Q: How can a small protein grip a site that is largely loops, with hydrophobic side chains scattered among charged ones? The target is a SET domain-containing protein from Candidatus Kaiserbacteria, possibly just one domain of it.

Target: MSNGTEKVGPQKEGVGEEVEIKDSAIEGRGVFATRDFHIGETVFVWDTSHEVNENAVKTLPAEDARYLTRHNGKYFLMPEPMRYMNHSCEANTRPENGKDVATREIKAGEEITSDYRPQLLKGERLVCSCGTLSCQGFIIGIAD

Starting minibinder: RLYQNISKKSFEKARREILADPEATILAETDDAMIYREGGYNYYVARDSDGGYFSMPLNEDMAKVKIRLLQ

Predicted structure:
């Protein structure tokens, strides 16, 4: 029958076993390192194969819209596992040219997080519960 | 990545909290979704398929479209 489907819990994306998906103290589920990452190392290369036209974004069902990301003025639906990356106001990665790049050492077992602010538009405010010292309980978009 | 699922609460509980918030203005509402404004910002909240809810910010253009879709 099934021949090695899957005992996968959360999906693995782009990498054998470098990350895993678990419940997050920040929000919902999150991406966690299964090994150490060094500063400057790429965690995810974004899968941008599912671009969504800007006008279509306005009518996208909510279930899909939550997995949008914005890059260079375009929108993309993110697949698993990268769709589970949470925001932190003191994130350990930053978005860089379609990649999530470590901004410091990330230890195995640590949640991997991104800074969403460059991807949120002006006029958008997101509630934030990351719990870091610099967090004001929300972030405001700065993208044009 | 514009949003993440924030579904620690049921949609019904989230809806009751929004409706009880004196700072919130309800812009549109159905059994499964709500658009509200608070502090000068618009939000869309919708029932998640797993029993929780999904929330996303709406800029002014998206708010206009989403309100029309709920009506």
């Amino acid at each position: 029958m099934s021949n090695g489907t899957e005992k996968v819990g959360p999906q693995k994306e782009g990498v054998g076993e470098e990350v895993e998906i678990k419940d997050s103290a920040i929000e919902g589920r999150g991406v966690f390192a299964t090994r150490d990452f060094h500063i400057g190392e790429t965690v995810f290369v974004w899968d941008t194969s599912h671009e969504v036209n800007e006008n279509a974004v306005k009518t996208l069902p909510a279930e899909d819209a939550r997995y949008l990301t914005r890059h260079n003025g375009k929108y993309f639906l993110m697949p698993e596992p990268m769709r589970y990356m949470n925001h932190s106001c003191e994130a350990n990665t930053r978005p860089e040219n379609g990649k999530d790049v470590a901004t410091r050492e990330i230890k195995a077992g640590e949640e991997i997080t991104s800074d969403y602010r460059p991807q949120l538009l002006k006029g958008e405010r997101l509630v934030c519960s990351c719990g870091t010292l610099s967090c004001q309980g929300f972030i405001i978009g700065i993208a044009d | 990545r514009l949003y993440q699922n924030i579904s620690k609460k049921s949609f019904e509980k989230a809806r009751r909290e929004i409706l009880a918030d004196p700072e919130a203005t309800i812009l549109a509402e159905t059994d499964d979704a709500m658009i509200y404004r608070e502090g000068g910002y618009n939000y869309y909240v919708a029932r998640d398929s797993d029993g929780g809810y999904f929330s996303m910010p709406l800029n002014e253009d998206m708010a206009k479209v989403k309100i029309r879709l709920l009506q």

A: It has to cover hydrophobic surface while giving buried polar groups a partner. Every structure and effect here is predicted, and none rests on a binding measurement.

Q: The binder's P57, on a strand, rests against target E124 and L126. What does P57I do?

A: The predicted effect is strongly positive, and this mutant becomes the current lead. I57 keeps both contacts and adds target L120. The binder shifts: its Q4 reaches target L126 and I139 and its S7 backbone bonds to target S129, while its R1 loses a salt bridge to target D100 and its Y41 and Y43 lose interactions with target R125. Better hydrophobic packing may help, as may removing proline from a strand.

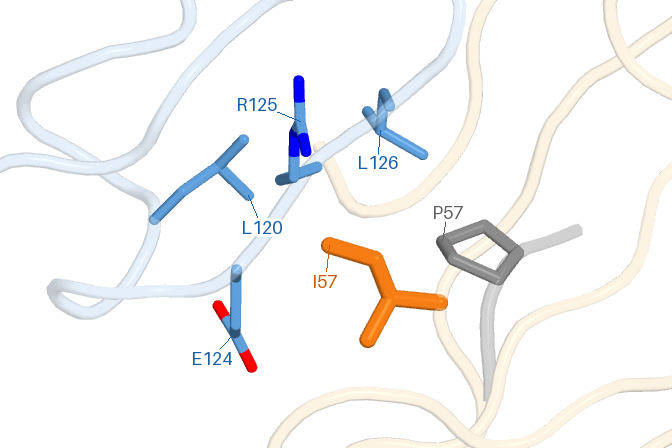
P57I beside target L120, E124 and L126, with the old side chain gray, the new one orange and target residues blue. Dashes in these pictures mark polar contacts in a single prediction; the text goes by what most predictions agree on, which may be fewer bonds.

Q: Binder L2, in a loop, touches target R70 and Y75. What about L2M?

A: The effect is neutral, so leucine stays. Methionine touches the same pair, apparently an equivalent hydrophobic filler.

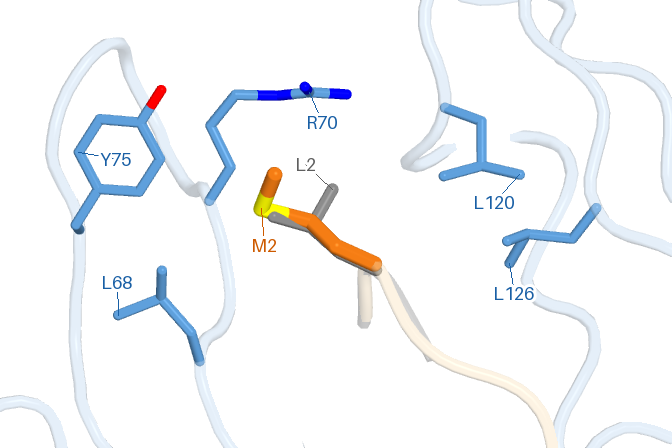
L2M near target L68, R70 and Y75.

Q: And Y44I, at a binder strand position with no steady target contact?

A: Its predicted effect is positive, and the swap joins the current lead. I44 has no steady contact either. Binder Y41 gains target L121, while binder Y43 loses a hydrogen bond to target G123 and binder S55 leaves target L126. These contacts don't explain the gain.

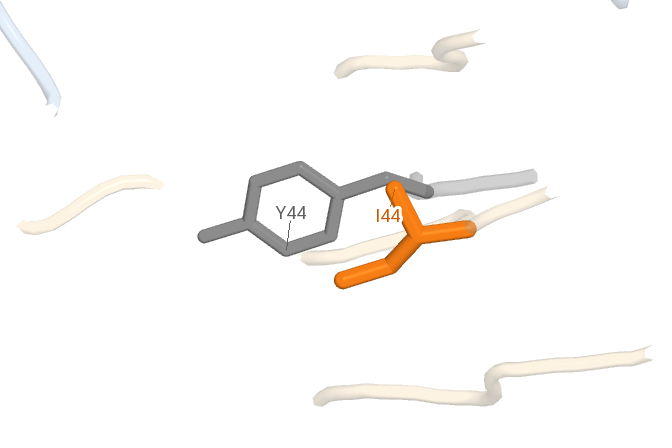
Y44I, with no target residue close enough to draw.

Q: Binder G52, on a strand, has no regular target partner. How does G52R fare?

A: Essentially no change is predicted, and glycine remains. Arginine only grazes target G28, and binder D50 loses its salt bridge to target R66.

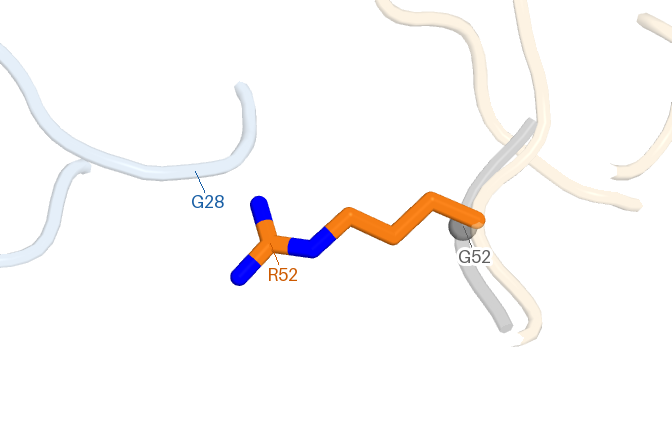
G52R near target G28.

Q: In the current lead, L2 lies against target L68, R70 and Y75, and pairs its backbone with L68. What happens with L2F?

A: The predicted effect is strongly negative. F2 keeps those neighbors and adds target T69, but the backbone hydrogen bond disappears. The rigid ring may push the two backbones apart.

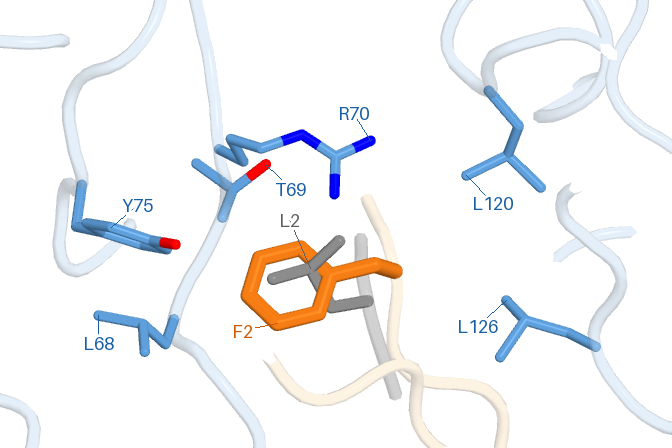
L2F among target L68, T69, R70 and Y75.

Q: Binder Q4, on the first strand, contacts target L126 and I139. What does Q4N do?

A: It has a positive predicted effect and is carried forward. N4 retains both contacts and hydrogen bonds to the backbone of target V127, so being one carbon shorter probably places the amide better. Bonds also form from binder R1 to target Y116 and from binder Y43 to target G123.

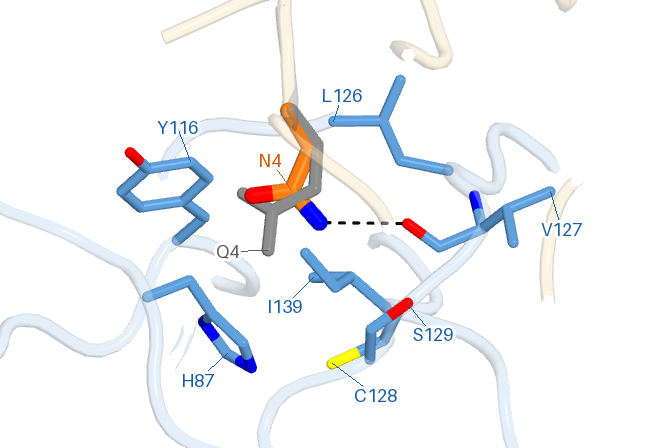
Q4N beside target L126, V127 and I139.

Q: Next door, binder Y3 leans on target R66. What about Y3F?

A: This comes out neutral and isn't kept. F3 still meets R66, suggesting that the hydroxyl is dispensable, though binder D50 loses its salt bridge there.

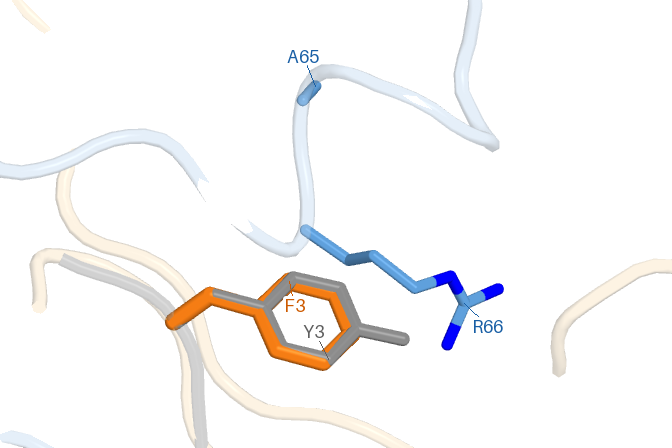
Y3F beside target A65 and R66.

Q: Binder N4 now touches target L126 and I139 and bonds to V127. How does N4F fare?

A: A large negative effect is predicted. The ring adds target H87 and Y116 but cannot make the V127 bond, and binder Y43 loses its bond to target G123. Extra packing seems a poor substitute for a well-placed amide.

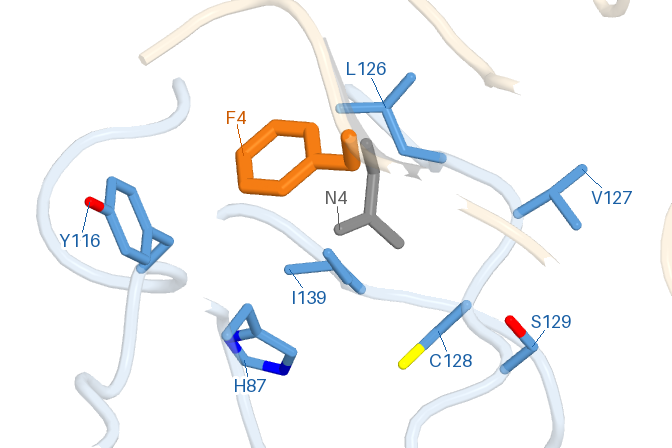
N4F among target H87, Y116, L126 and I139.

Q: On a binder helix, M62 meets target V57, K58 and L68. And M62Q?

A: The prediction hardly moves, so methionine stays. Glutamine keeps V57 and K58 but loses L68. A new salt bridge from binder D61 to target K58 may compensate.

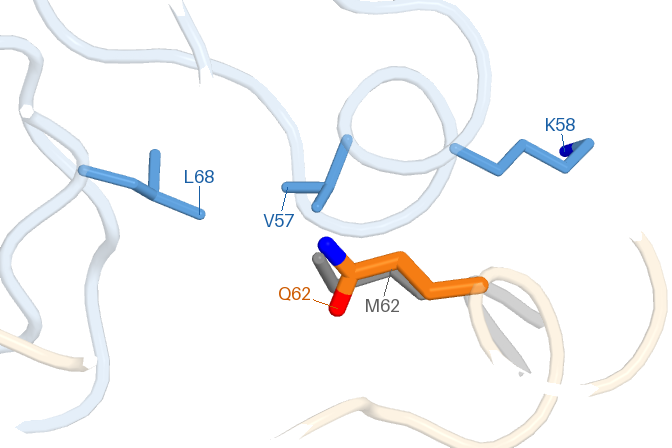
M62Q beside target V57, K58 and L68.

Q: Binder S7, in a loop, bonds through its backbone to target E27 and S129, and through its hydroxyl to S129. What does S7I do?

A: The effect is strongly negative, and no reliable binding arrangement is predicted. That leaves no contacts to read, but isoleucine lacks the hydroxyl and may crowd this close approach.

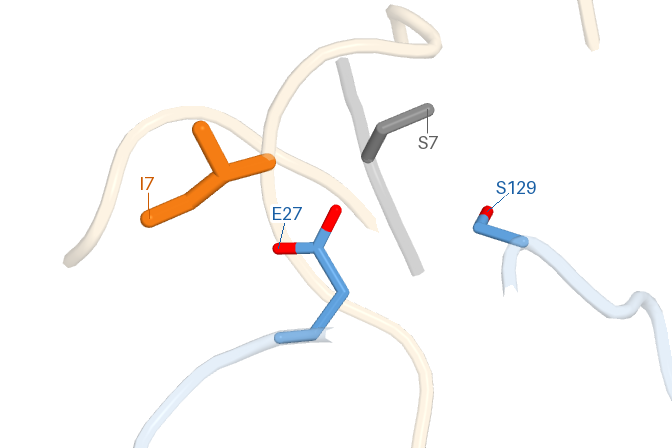
S7I laid onto the earlier design's pose, near target E27 and S129.

Q: Binder Y41, on a strand, bonds to the backbone of target K122 and touches G123 and E124. What about Y41E?

A: It is neutral in the predictions and isn't adopted. E41 keeps only target E124, placing like charges together. Water may screen that repulsion.

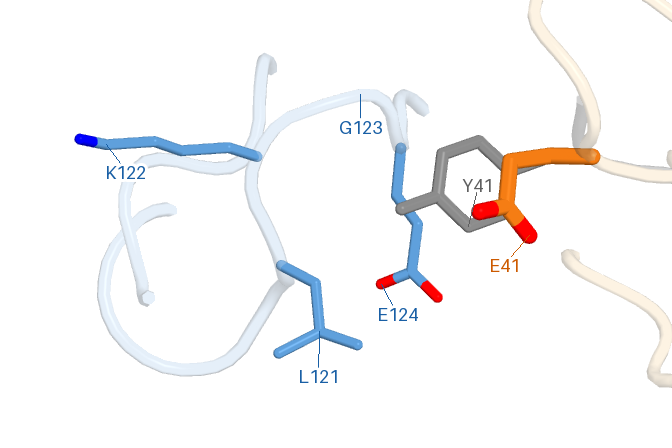
Y41E near target K122, G123 and E124.

Q: And Y41F, starting from those same tyrosine contacts?

A: Again there is no appreciable effect, and tyrosine stays. F41 touches target G123 and E124 without the K122 bond, so both mutants suggest that bond matters little.

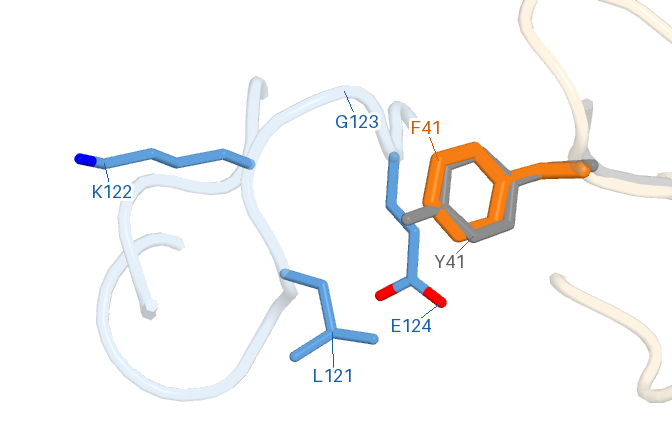
Y41F near target K122, G123 and E124.

Q: Back at binder Y3, against target R66, what does Y3K do?

A: The predicted effect is negative. K3 still touches R66 but replaces an aromatic ring with a positive charge, which probably repels the arginine. Binder R1 also loses its hydrogen bonds to target R66 and Y116.

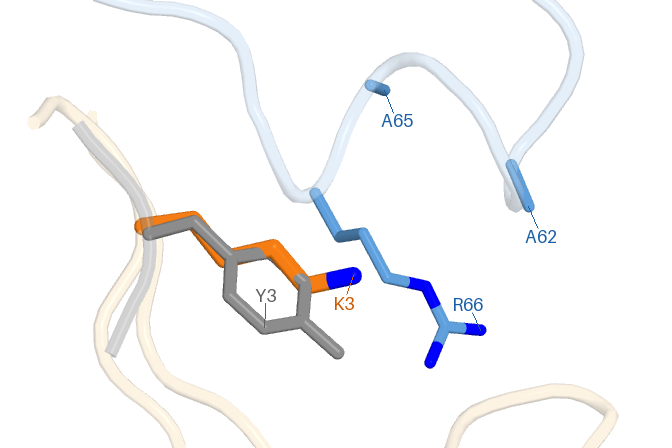
Y3K beside target A62, A65 and R66.

Q: Binder L2 has its backbone bond to target L68 and contacts with L68, R70 and Y75. How does L2V fare?

A: The result is neutral, leaving the current lead in place. Valine loses target Y75 but preserves the backbone bond. Like methionine, it seems to fit where phenylalanine is too bulky.

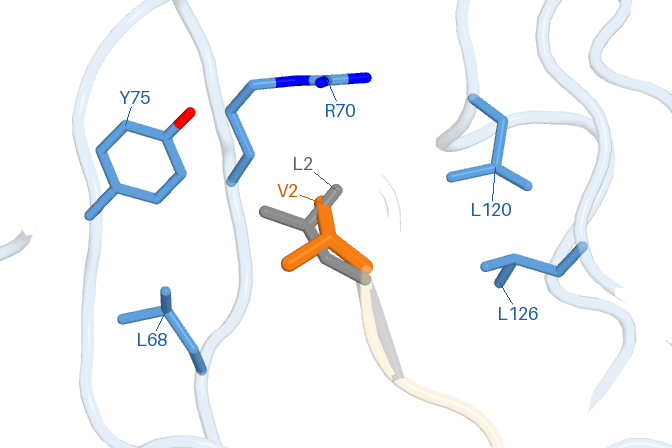
L2V near target L68, R70 and Y75.

Q: Binder Y43, on a strand, lies against target R125 and bonds to the backbones of G123 and R125. What about Y43A?

A: Little change is predicted, and the swap isn't kept. Alanine has no steady target contact, and binder D48 and I57 lose links to target R66 and L120, respectively. The contacts don't explain this tolerance.

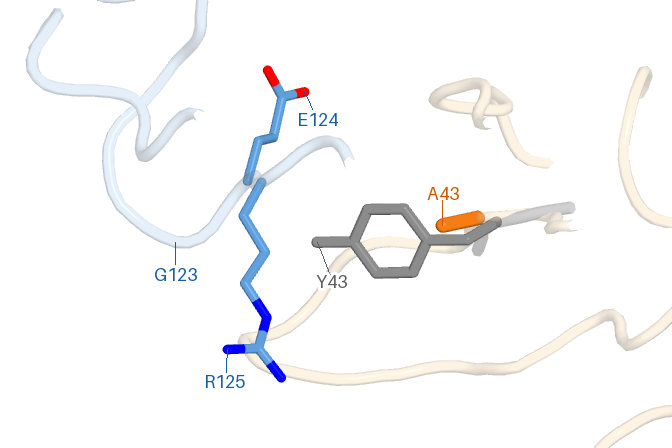
Y43A near target G123, E124 and R125.

Q: What does N4R do, replacing the amide that bonds to target V127 and touches L126 and I139?

A: Its predicted effect is strongly negative. R4 keeps the packing and gains a salt bridge to target E27, but the V127 bond goes, as does binder S7's backbone bond to target S129. As with phenylalanine, a large side chain seems to disrupt a precise fit.

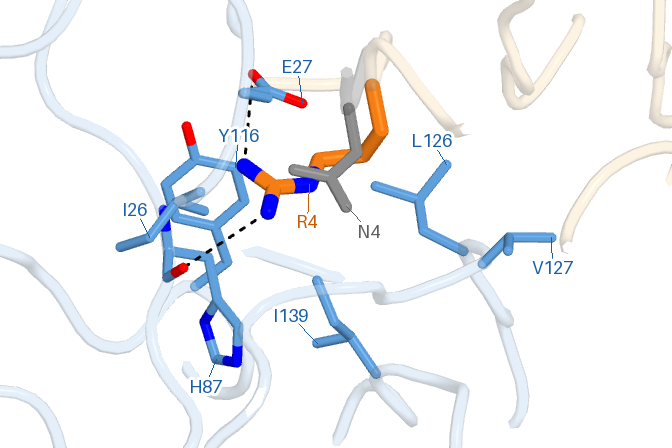
N4R among target E27, L126, V127 and I139.

Q: Binder S55, on a strand, touches target L126 and V127 and bonds to the V127 backbone. And S55F?

A: The predicted effect is large and negative, with no dependable placement of the binder. The ring removes the hydroxyl and probably finds too little room.

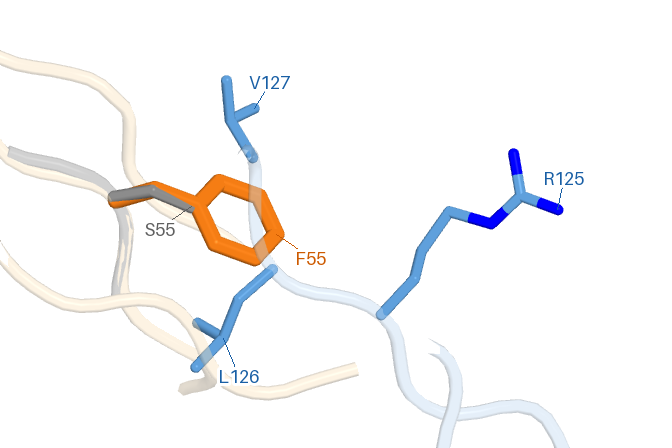
S55F laid onto the earlier design's pose, near target R125, L126 and V127.

Q: Which design comes out best overall?

A: Q4N+Y44I+P57I, which is predicted to be far better than the start and has a confidently modelled interface.

Final design: RLYNNISKKSFEKARREILADPEATILAETDDAMIYREGGYNYIVARDSDGGYFSMILNEDMAKVKIRLLQ

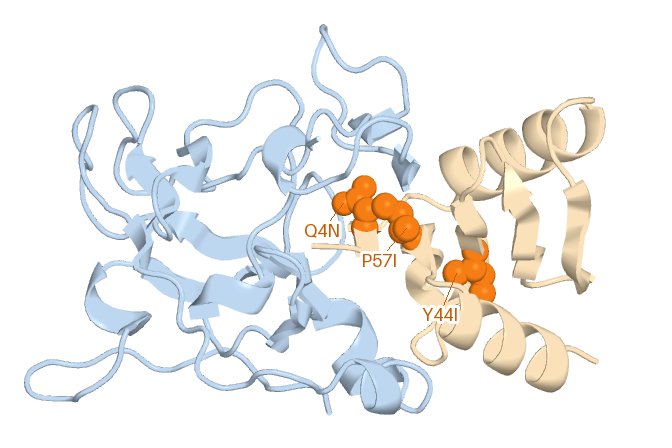
The final complex, with the target pale blue, the binder pale orange and the Q4N+Y44I+P57I side chains as orange spheres.

Q: So what does this target want from a binder?

A: The predictions favor small polar side chains facing target V127 and S129: asparagine at binder position 4 and serines at 7 and 55. They favor isoleucine at 57 against target L120 and L126, and at 44 for unclear reasons. Binder position 2 suits a nonaromatic hydrophobic residue near target L68 and R70, and position 3 an aromatic ring against target R66. Binder positions 41, 43, 52 and 62 tolerate the swaps tried. The changes to avoid are bulky replacements at 4, 7 and 55, phenylalanine at 2, and a positive charge at 3.